Student: The target is an acylphosphatase from Anaerotruncus, possibly just one domain of it.
Target sequence: MQKIRWYVLVSGRVQDVGFRFFSRCLALLGGLTGWVRNRPDGRVELEIQGPQDRVNTFLRRMKKGTRRVQVETVETEPRETLPNEKHFIVRYDDI
Starting VH and VL, each numbered sequentially along its own chain: VH: QVQLVQSGAEVKKPGSSVKVSCKASGGTFSNYAISWVRQAPGQGLEWMGGIIPKIDYTNYAQKFQGRVTITADESTSTAYMELSSLRSEDTAVYYCARSLSEDQPNVMGVWGQGTTVTVSS VL: QSVLTQPPSVSEAPRQRVTISCSGSSSNIGSLVINWYQQLPGKAPKLLIYYDDERASGVSDRFSGSKSGTSASLAISGLQSEDEADYYCAAYDFNLDAFVFGGGTQLTVL

Predicted starting complex, target first:
Amino acid sequence: MQKIRWYVLVSGRVQDVGFRFFSRCLALLGGLTGWVRNRPDGRVELEIQGPQDRVNTFLRRMKKGTRRVQVETVETEPRETLPNEKHFIVRYDDI
Amino acid sequence: QVQLVQSGAEVKKPGSSVKVSCKASGGTFSNYAISWVRQAPGQGLEWMGGIIPKIDYTNYAQKFQGRVTITADESTSTAYMELSSLRSEDTAVYYCARSLSEDQPNVMGVWGQGTTVTVSS
Amino acid sequence: QSVLTQPPSVSEAPRQRVTISCSGSSSNIGSLVINWYQQLPGKAPKLLIYYDDERASGVSDRFSGSKSGTSASLAISGLQSEDEADYYCAAYDFNLDAFVFGGGTQLTVL
Repeated sequence: MQKIRWYVLVSGRVQDVGFRFFSRCLALLGGLTGWVRNRPDGRVELEIQGPQDRVNTFLRRMKKGTRRVQVETVETEPRETLPNEKHFIVRYDDI
Repeated sequence: QVQLVQSGAEVKKPGSSVKVSCKASGGTFSNYAISWVRQAPGQGLEWMGGIIPKIDYTNYAQKFQGRVTITADESTSTAYMELSSLRSEDTAVYYCARSLSEDQPNVMGVWGQGTTVTVSS
Repeated sequence: QSVLTQPPSVSEAPRQRVTISCSGSSSNIGSLVINWYQQLPGKAPKLLIYYDDERASGVSDRFSGSKSGTSASLAISGLQSEDEADYYCAAYDFNLDAFVFGGGTQLTVL
């Protein structure tokens, strides 16, 4: 089964509304790997990897949002897959 | 050890609504998925929907969309399932279940005792 | 019509081994994990196996799970009378956006 990987940049009401936790739940339901992080400009960025059908389902459900999470725009860019990625990680702002 | 304790048995008339409660004790609640599963007499398990209270995320099985409402009160660690426009075929035992861990929302790890709802005229 | 297909019943003698099958599709078992639940007569369901082959806390090693392609199996060795129960496989289905259960398998120990 061939995996794909996307870089995704999300705008809307997406910070401090549980979006990163929501994304982790969606990724776990789809068996997907990657990471999610808030950006200083108010957007959220993520990378998501897995079979195309499951990644497409992730994006569709992410765009639907929740009562608190309201997605306005989604930009995607392809990335090279990572062969041994096993987790979906929430990254925080400070390093 | 978390325990899920559900409200008591209900007898309802067709066309009415029922609201079943599910209270968690001995553990945390808000970061976990809470599912509702029913079982009609002599039948199998049927997932109705679920909620993740921390993010107010709900998801319903298509069969129940428009008739079921799942909510949670984090301050009392209680989830609720309300089913409206009841019919005789809604007679069932209704279970709540909490996920095994916050990292495994797709595993129904802890189950309530069940609530019998009987719909008869 | 059940998204996950299980035999309605299986039976086997005490101390023997039985398997219970669960057939799904690429939108559930073929892409995602399968879990197994045991329901003793008159009781709530109980988690038995999760993530294809992991035993829940307190579950005997007589129970094991496996998966190949779009099919999964629950095996029970050393059958005992207390194993008489209904057994359900379950998975998330990403096309339905819902958890789905198999129809259940009634195990009888003869």
The structures and the verdicts on binding here are all computed, with no experiment behind them. The first design carries VH Asn31→Asp/Tyr57→Leu, in CDR-H1 and CDR-H2. How does it compare with the start?

Tutor: The pair is predicted to be deleterious, so the starting design stays the current lead. In that lead, VH Asn31 lightly touches the target's Phe21, and VH Tyr57 lightly touches Phe22, Leu26 and Arg61. The model can't place the double mutant with confidence, so there are no new contacts to compare. Leu57 gives up an aromatic ring beside a phenylalanine, which may matter, but the pair doesn't show which mutation does the harm.

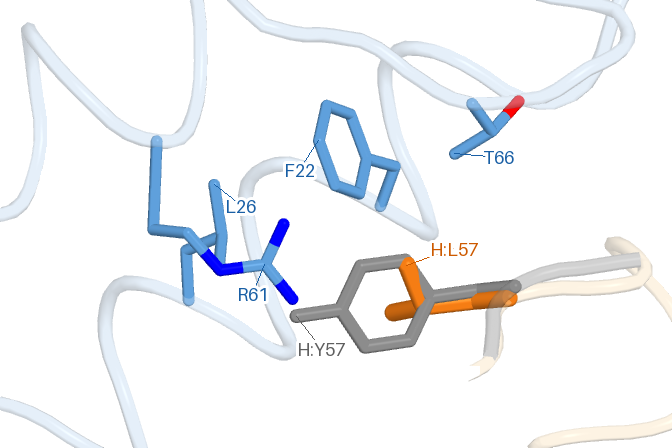
Close-up of VH Tyr57→Leu, with the old side chain in gray, the new one in orange and target residues Phe22, Leu26, Arg61 and Thr66 in blue. Here and below, any dashes link polar atoms that lie close in one sampled model; the discussion ignores those that don't recur across predictions.

Student: The next design moves to CDR-L3, with VL Tyr92→Ala/Asp97→Ala. What happens when both side chains are cut short?

Tutor: This pair is also predicted to be deleterious, and the current lead is unchanged. Before the change, VL Tyr92 packs against the target's Leu29, while VL Asp97 forms a salt bridge with Arg61. Alanine can offer neither a ring nor a charge, which plausibly weakens both spots. Again the model settles on no reliable pose, and the two effects can't be separated.

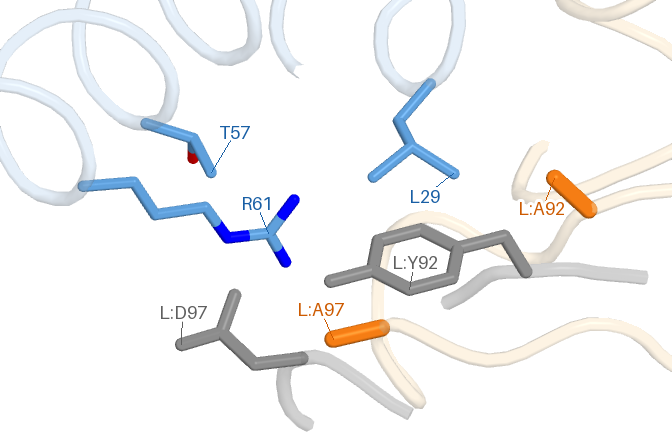
Close-up of VL Tyr92→Ala/Asp97→Ala, with target residues Leu29, Thr57 and Arg61.

Student: What about VL Leu32→Asp/Asp97→His, which joins a CDR-L1 mutation to another one at position 97?

Tutor: Predicted to be deleterious as well, so the start still leads. VL Leu32 sits lightly against Leu29, Gly30, Gly31 and Arg54 of the target, and Asp97 has its salt bridge with Arg61. The double mutant has no trustworthy pose. One likely problem is that Asp32 puts a charge where a nonpolar side chain was, next to Leu29. Losing Asp97 could contribute too, and this design can't apportion the blame.

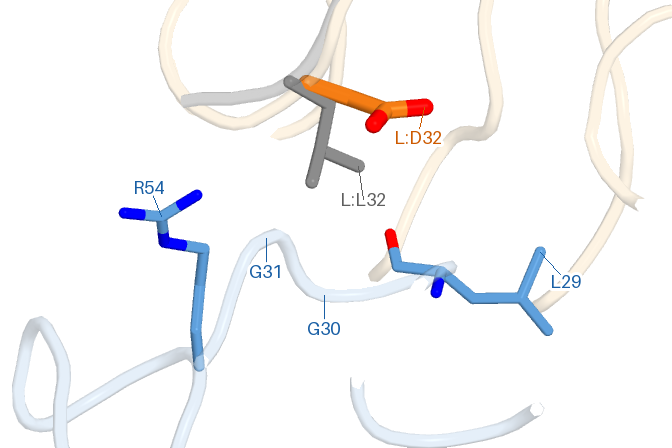
Close-up of VL Leu32→Asp, the variant laid onto the earlier design's pose, with target residues Leu29, Gly30, Gly31 and Arg54.

Student: Position 97 comes up again in VH Ala33→Leu/VL Asp97→Gly, this time with a CDR-H1 mutation. What is the verdict?

Tutor: The pair is predicted to be beneficial, and it becomes the current lead. That is surprising from the contacts alone. VL Gly97 only grazes Arg61, so the salt bridge is gone, and VH Asp56 no longer packs on Arg67. VH position 33 has no steady contact with the target before or after. The one gain is VH Asn31, which now packs on Phe21. These contacts don't explain the improvement, and the pair doesn't say which mutation earns it.

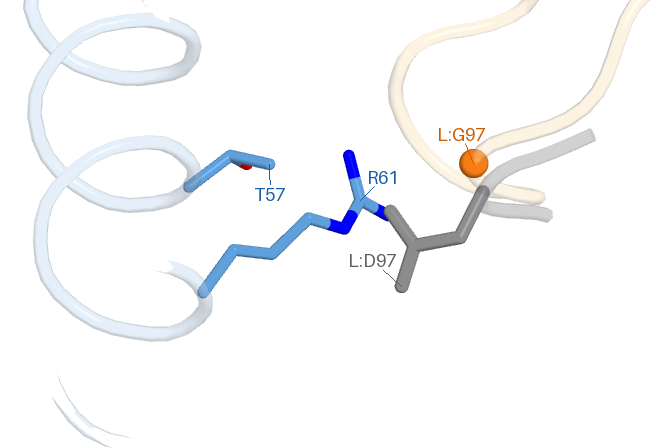
Close-up of VL Asp97→Gly, with target residues Thr57 and Arg61.

Student: Starting from that lead, VL Leu32→Gln is tried alone. Does position 32 tolerate a polar side chain of similar size?

Tutor: Not according to the model: the mutation is predicted to be strongly deleterious, and the lead stands. Leu32 packs on the target's Gly30, whereas Gln32 only brushes Leu29, Gly30 and Arg54. Contacts also disappear on the heavy chain, where VH Ile55 comes off Phe21 and VH Pro105 comes off Leu29. A polar amide is probably a poor replacement for a nonpolar side chain here.

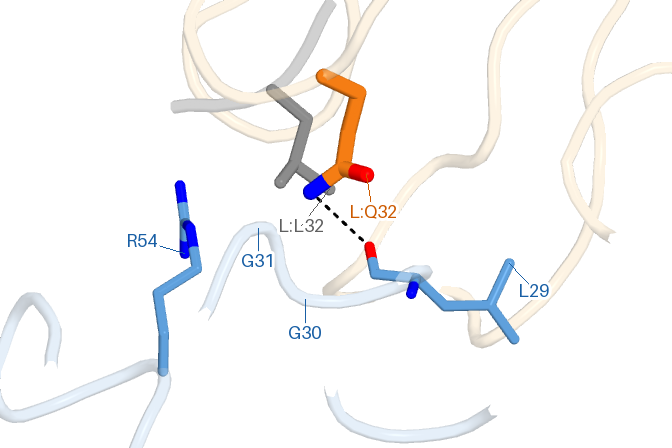
Close-up of VL Leu32→Gln, with target residues Leu29, Gly30, Gly31 and Arg54.

Student: Now CDR-H2, with VH Asp56→Val. That swaps an acid for a small nonpolar side chain. How does it rank?

Tutor: It is predicted to be neutral, so the current lead is kept. Asp56 makes a salt bridge with the target's Arg67, and Val56 packs on that same arginine instead. The backbone of VH Ile55 also gains a hydrogen bond to Thr66. Perhaps the new packing offsets the lost charge pairing, which would make this salt bridge replaceable.

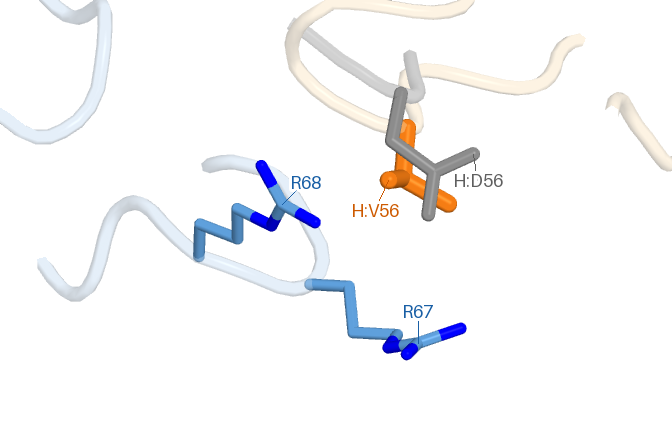
Close-up of VH Asp56→Val, with target residues Arg67 and Arg68.

Student: In CDR-L3, VL Phe94→Arg replaces a ring with a long, charged chain. What does that do?

Tutor: It is predicted to be strongly deleterious, and the lead doesn't change. Phe94 packs on Asp53 and Arg54 of the target, and its backbone hydrogen-bonds to Arg61. With Arg94 the whole pose shifts: the side chain packs on Gly31 and Pro51, and the backbone bond goes to Arg54. Some contacts are gained, including VH Tyr57 on Leu26 and a side-chain hydrogen bond from VL Tyr92 to the backbone of Leu29, but they don't rescue the prediction. The likeliest reason is the loss of the nonpolar aromatic ring.

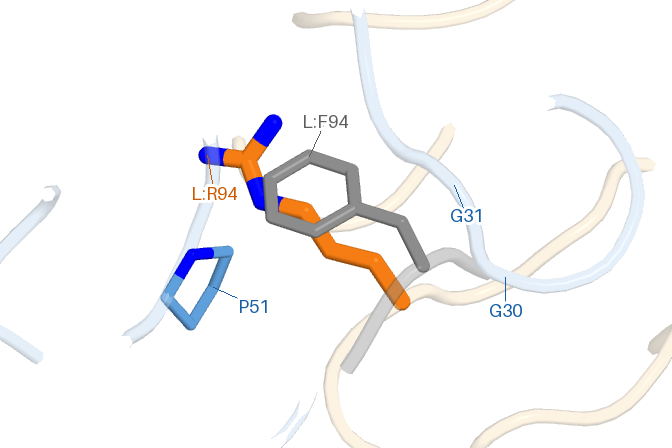
Close-up of VL Phe94→Arg, the old binder laid onto the new pose, with target residues Gly30, Gly31 and Pro51.

Student: VH Tyr57 was part of the first pair. What if it is changed alone, as VH Tyr57→Ala?

Tutor: This single mutation is predicted to be deleterious, so the current lead remains. Tyr57 packs on Phe22 and Thr66 of the target. Ala57 still reaches Phe22 but loses Thr66, and VH Asn31 loses its packing on Phe21. The small methyl group presumably covers too little surface to stand in for the ring.

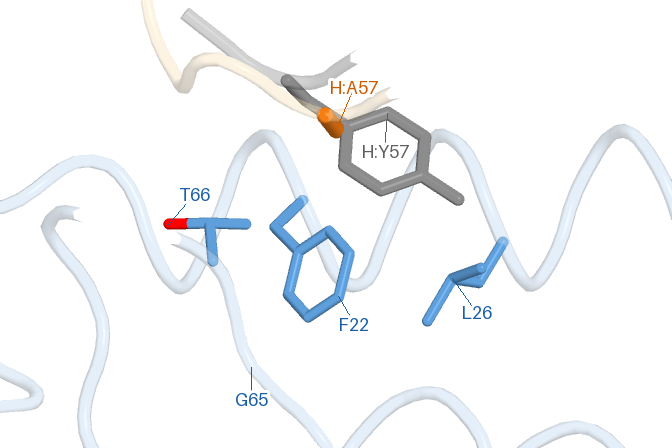
Close-up of VH Tyr57→Ala, with target residues Phe22, Leu26, Gly65 and Thr66.

Student: The lead has a glycine at VL position 97. What does VL Gly97→Ser do, given that it adds only a small polar group?

Tutor: It is predicted to be deleterious, and the glycine stays. Gly97 just touches Arg61, and Ser97 has no lasting contact with the target. The pose shifts, though, and contacts are traded elsewhere. VH Ile55 leaves Phe21, VH Tyr57 leaves Thr66 and VH Pro105 leaves Leu29, while VH Glu102 reaches Phe21 and VL Tyr51 reaches His87. The local contacts don't explain why so small a change has this effect.

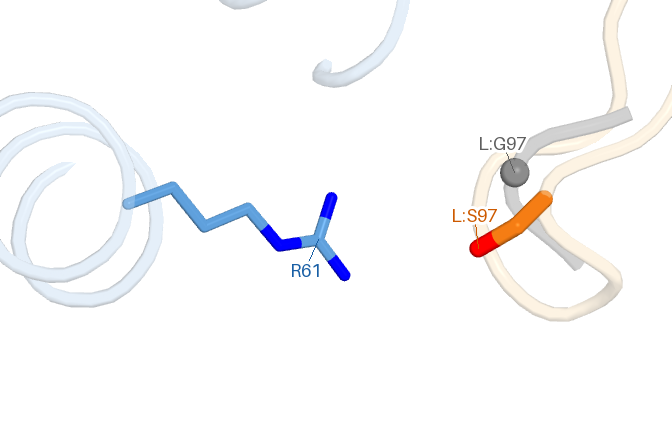
Close-up of VL Gly97→Ser, the old binder laid onto the new pose, with target residue Arg61.

Student: VH Asn31→Asp was also in that first pair. How does it do by itself on the current lead?

Tutor: Alone, it is predicted to be beneficial, and it joins the lead. Yet its visible contact weakens, since Asn31 packs on Phe21 and Asp31 only skims it. An added negative charge may suit a target surface rich in arginine, but no salt bridge appears, so that is a tentative reading. The result also casts more suspicion on Tyr57→Leu in the first pair, although the background there was different.

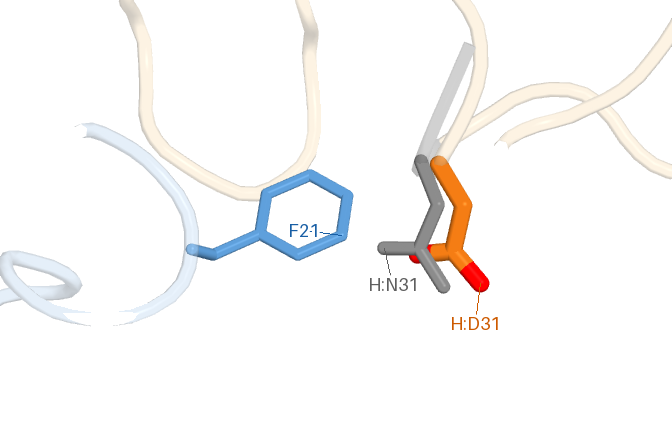
Close-up of VH Asn31→Asp, with target residue Phe21.

Student: Next is VL Asn95→Leu in CDR-L3, a polar side chain exchanged for a nonpolar one. What is the outcome?

Tutor: It is predicted to be strongly beneficial, and becomes part of the current lead. The backbone at position 95 hydrogen-bonds to Arg61 both before and after, so that anchor survives. What is new is the side chain, because Leu95 packs on Asp53 and Arg54. Its nonpolar surface probably fits against the nonpolar part of the arginine chain. On the heavy chain, Asp31 and Lys54 now pack on Phe21, and Tyr57 packs on Leu26. There are losses as well, among them VL Leu32 on Gly30 and a hydrogen bond from VL Tyr92 to Arg61.

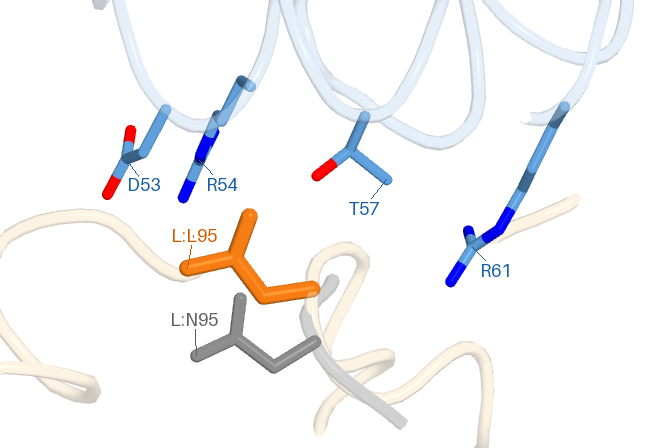
Close-up of VL Asn95→Leu, with target residues Asp53, Arg54, Thr57 and Arg61.

Student: On this new lead, VL Leu32→Pro returns to CDR-L1. How does proline compare?

Tutor: The mutation is predicted to be neutral, so the lead is retained. Leu32 now only grazes Arg54, and Pro32 does the same. The VL Ser31 backbone loses a hydrogen bond to Arg54, while VH Ile55 gains packing on Thr66. Proline, unlike the glutamine tried earlier, keeps the position nonpolar, which may be why it is tolerated.

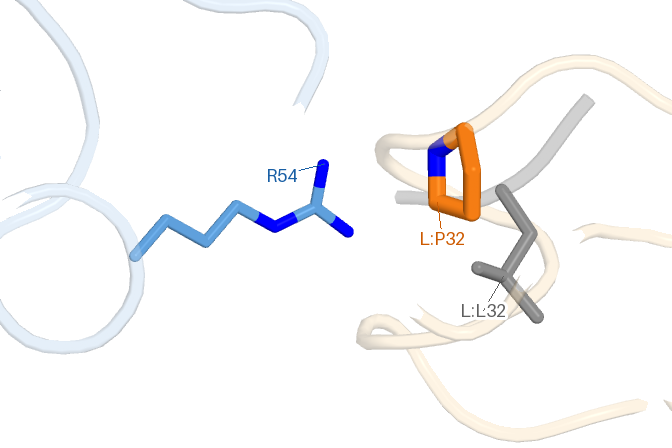
Close-up of VL Leu32→Pro, with target residue Arg54.

Student: Then comes VH Asp103→Ile/VL Phe94→Glu, spanning CDR-H3 and CDR-L3. What does the model say?

Tutor: The pair is predicted to be strongly deleterious, and the lead holds. VH Asp103 forms a salt bridge with the target's Arg24, which isoleucine can't make. VL Phe94 packs on Leu29, Gly30, Arg54, Thr57 and Phe58, and glutamate has no ring to fill that space. No dependable pose emerges, so the shares are unknown. Still, the arginine mutation already marks Phe94 as sensitive on its own.

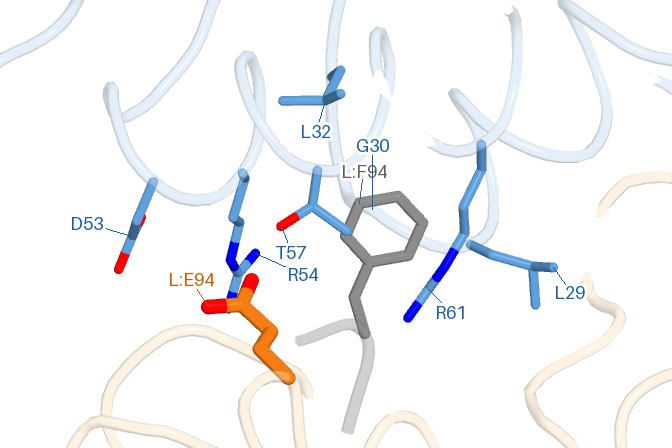
Close-up of VL Phe94→Glu, the variant laid onto the earlier design's pose, with target residues Leu29, Gly30, Leu32, Asp53, Arg54, Thr57 and Arg61.

Student: Between two influential CDR-L3 positions lies VL Leu96. What does VL Leu96→Arg do?

Tutor: Very little: it is predicted to be neutral, and the current lead is untouched. Leu96 barely meets Arg61, and Arg96 is no closer. A side chain with so little contact probably has little to lose.

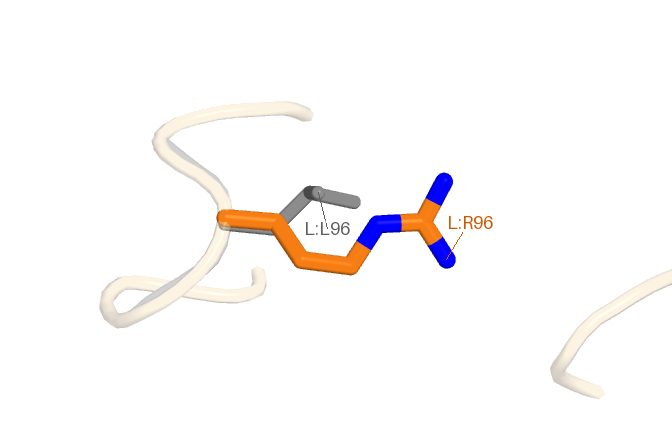
Close-up of VL Leu96→Arg, where no target residue is close enough to be drawn.

Student: And VH Asp56→Trp/Tyr57→Leu, two neighbours in CDR-H2?

Tutor: Together they are predicted to be strongly deleterious, so the lead stays as it is. Asp56 touches Arg67 only lightly here, while Tyr57 packs on Phe22, Leu26 and Thr66. The model finds no convincing pose for the double mutant. Losing the Tyr57 ring is a reasonable suspect, since alanine there is unfavorable alone, but a bulky Trp56 could also be at fault.

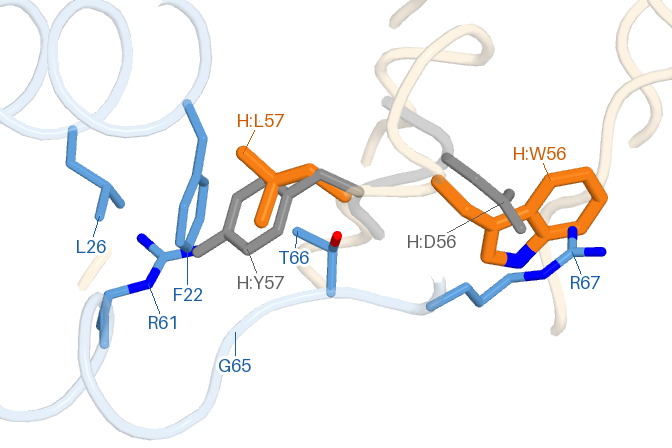
Close-up of VH Asp56→Trp/Tyr57→Leu, with target residues Phe22, Leu26, Arg61, Gly65, Thr66 and Arg67.

Student: Which design is the overall best, then?

Tutor: It is the lead carrying VH Asn31→Asp/Ala33→Leu and VL Asn95→Leu/Asp97→Gly, predicted to be strongly improved over the start.
Final VH and VL: VH: QVQLVQSGAEVKKPGSSVKVSCKASGGTFSDYLISWVRQAPGQGLEWMGGIIPKIDYTNYAQKFQGRVTITADESTSTAYMELSSLRSEDTAVYYCARSLSEDQPNVMGVWGQGTTVTVSS VL: QSVLTQPPSVSEAPRQRVTISCSGSSSNIGSLVINWYQQLPGKAPKLLIYYDDERASGVSDRFSGSKSGTSASLAISGLQSEDEADYYCAAYDFLLGAFVFGGGTQLTVL

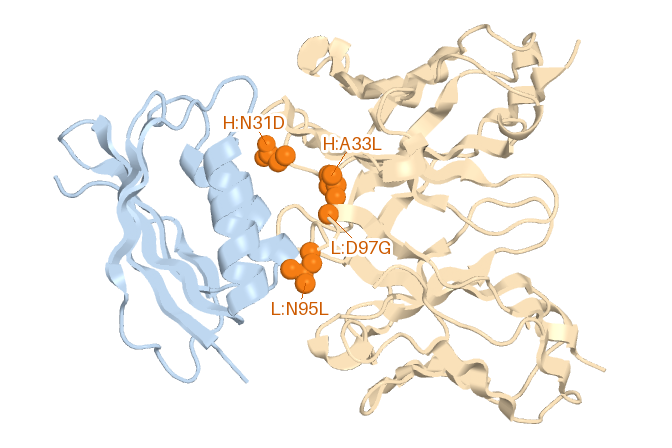
The whole final complex, with the target in pale blue, the binder in pale orange and the side chains that differ from the start as orange spheres.

Student: What does this target want from a binder?

Tutor: The predictions favor nonpolar and aromatic side chains over its helical surface, with acids placed to meet its arginines. On the heavy chain, Ile52 and Ile55 pack on Phe21, and Pro105 covers Leu28 and Leu29. Tyr57 should stay aromatic: alanine is unfavorable alone, and leucine appears only in unfavorable pairs. Asp31 is favored over asparagine. Asp103 pairs with Arg24 and looks worth keeping, though it was only tested alongside a Phe94 mutation.

On the light chain, Phe94 is the position to protect, and charged replacements are best avoided. Leu95 adds nonpolar packing on Asp53 and Arg54. Tyr92 packs on Leu29, but its value was never isolated. Position 32 seems to need a nonpolar residue, as proline is tolerated and glutamine is not. At position 97, glycine is favored over serine, while its advantage over the original aspartate is tied up with Ala33→Leu.

Not every contact deserves equal care. VH Asp56 can become valine, and VL Leu96 can become arginine, with little predicted change. A salt bridge on this surface is therefore not automatically essential, and a mutation is better judged by what the whole interface keeps.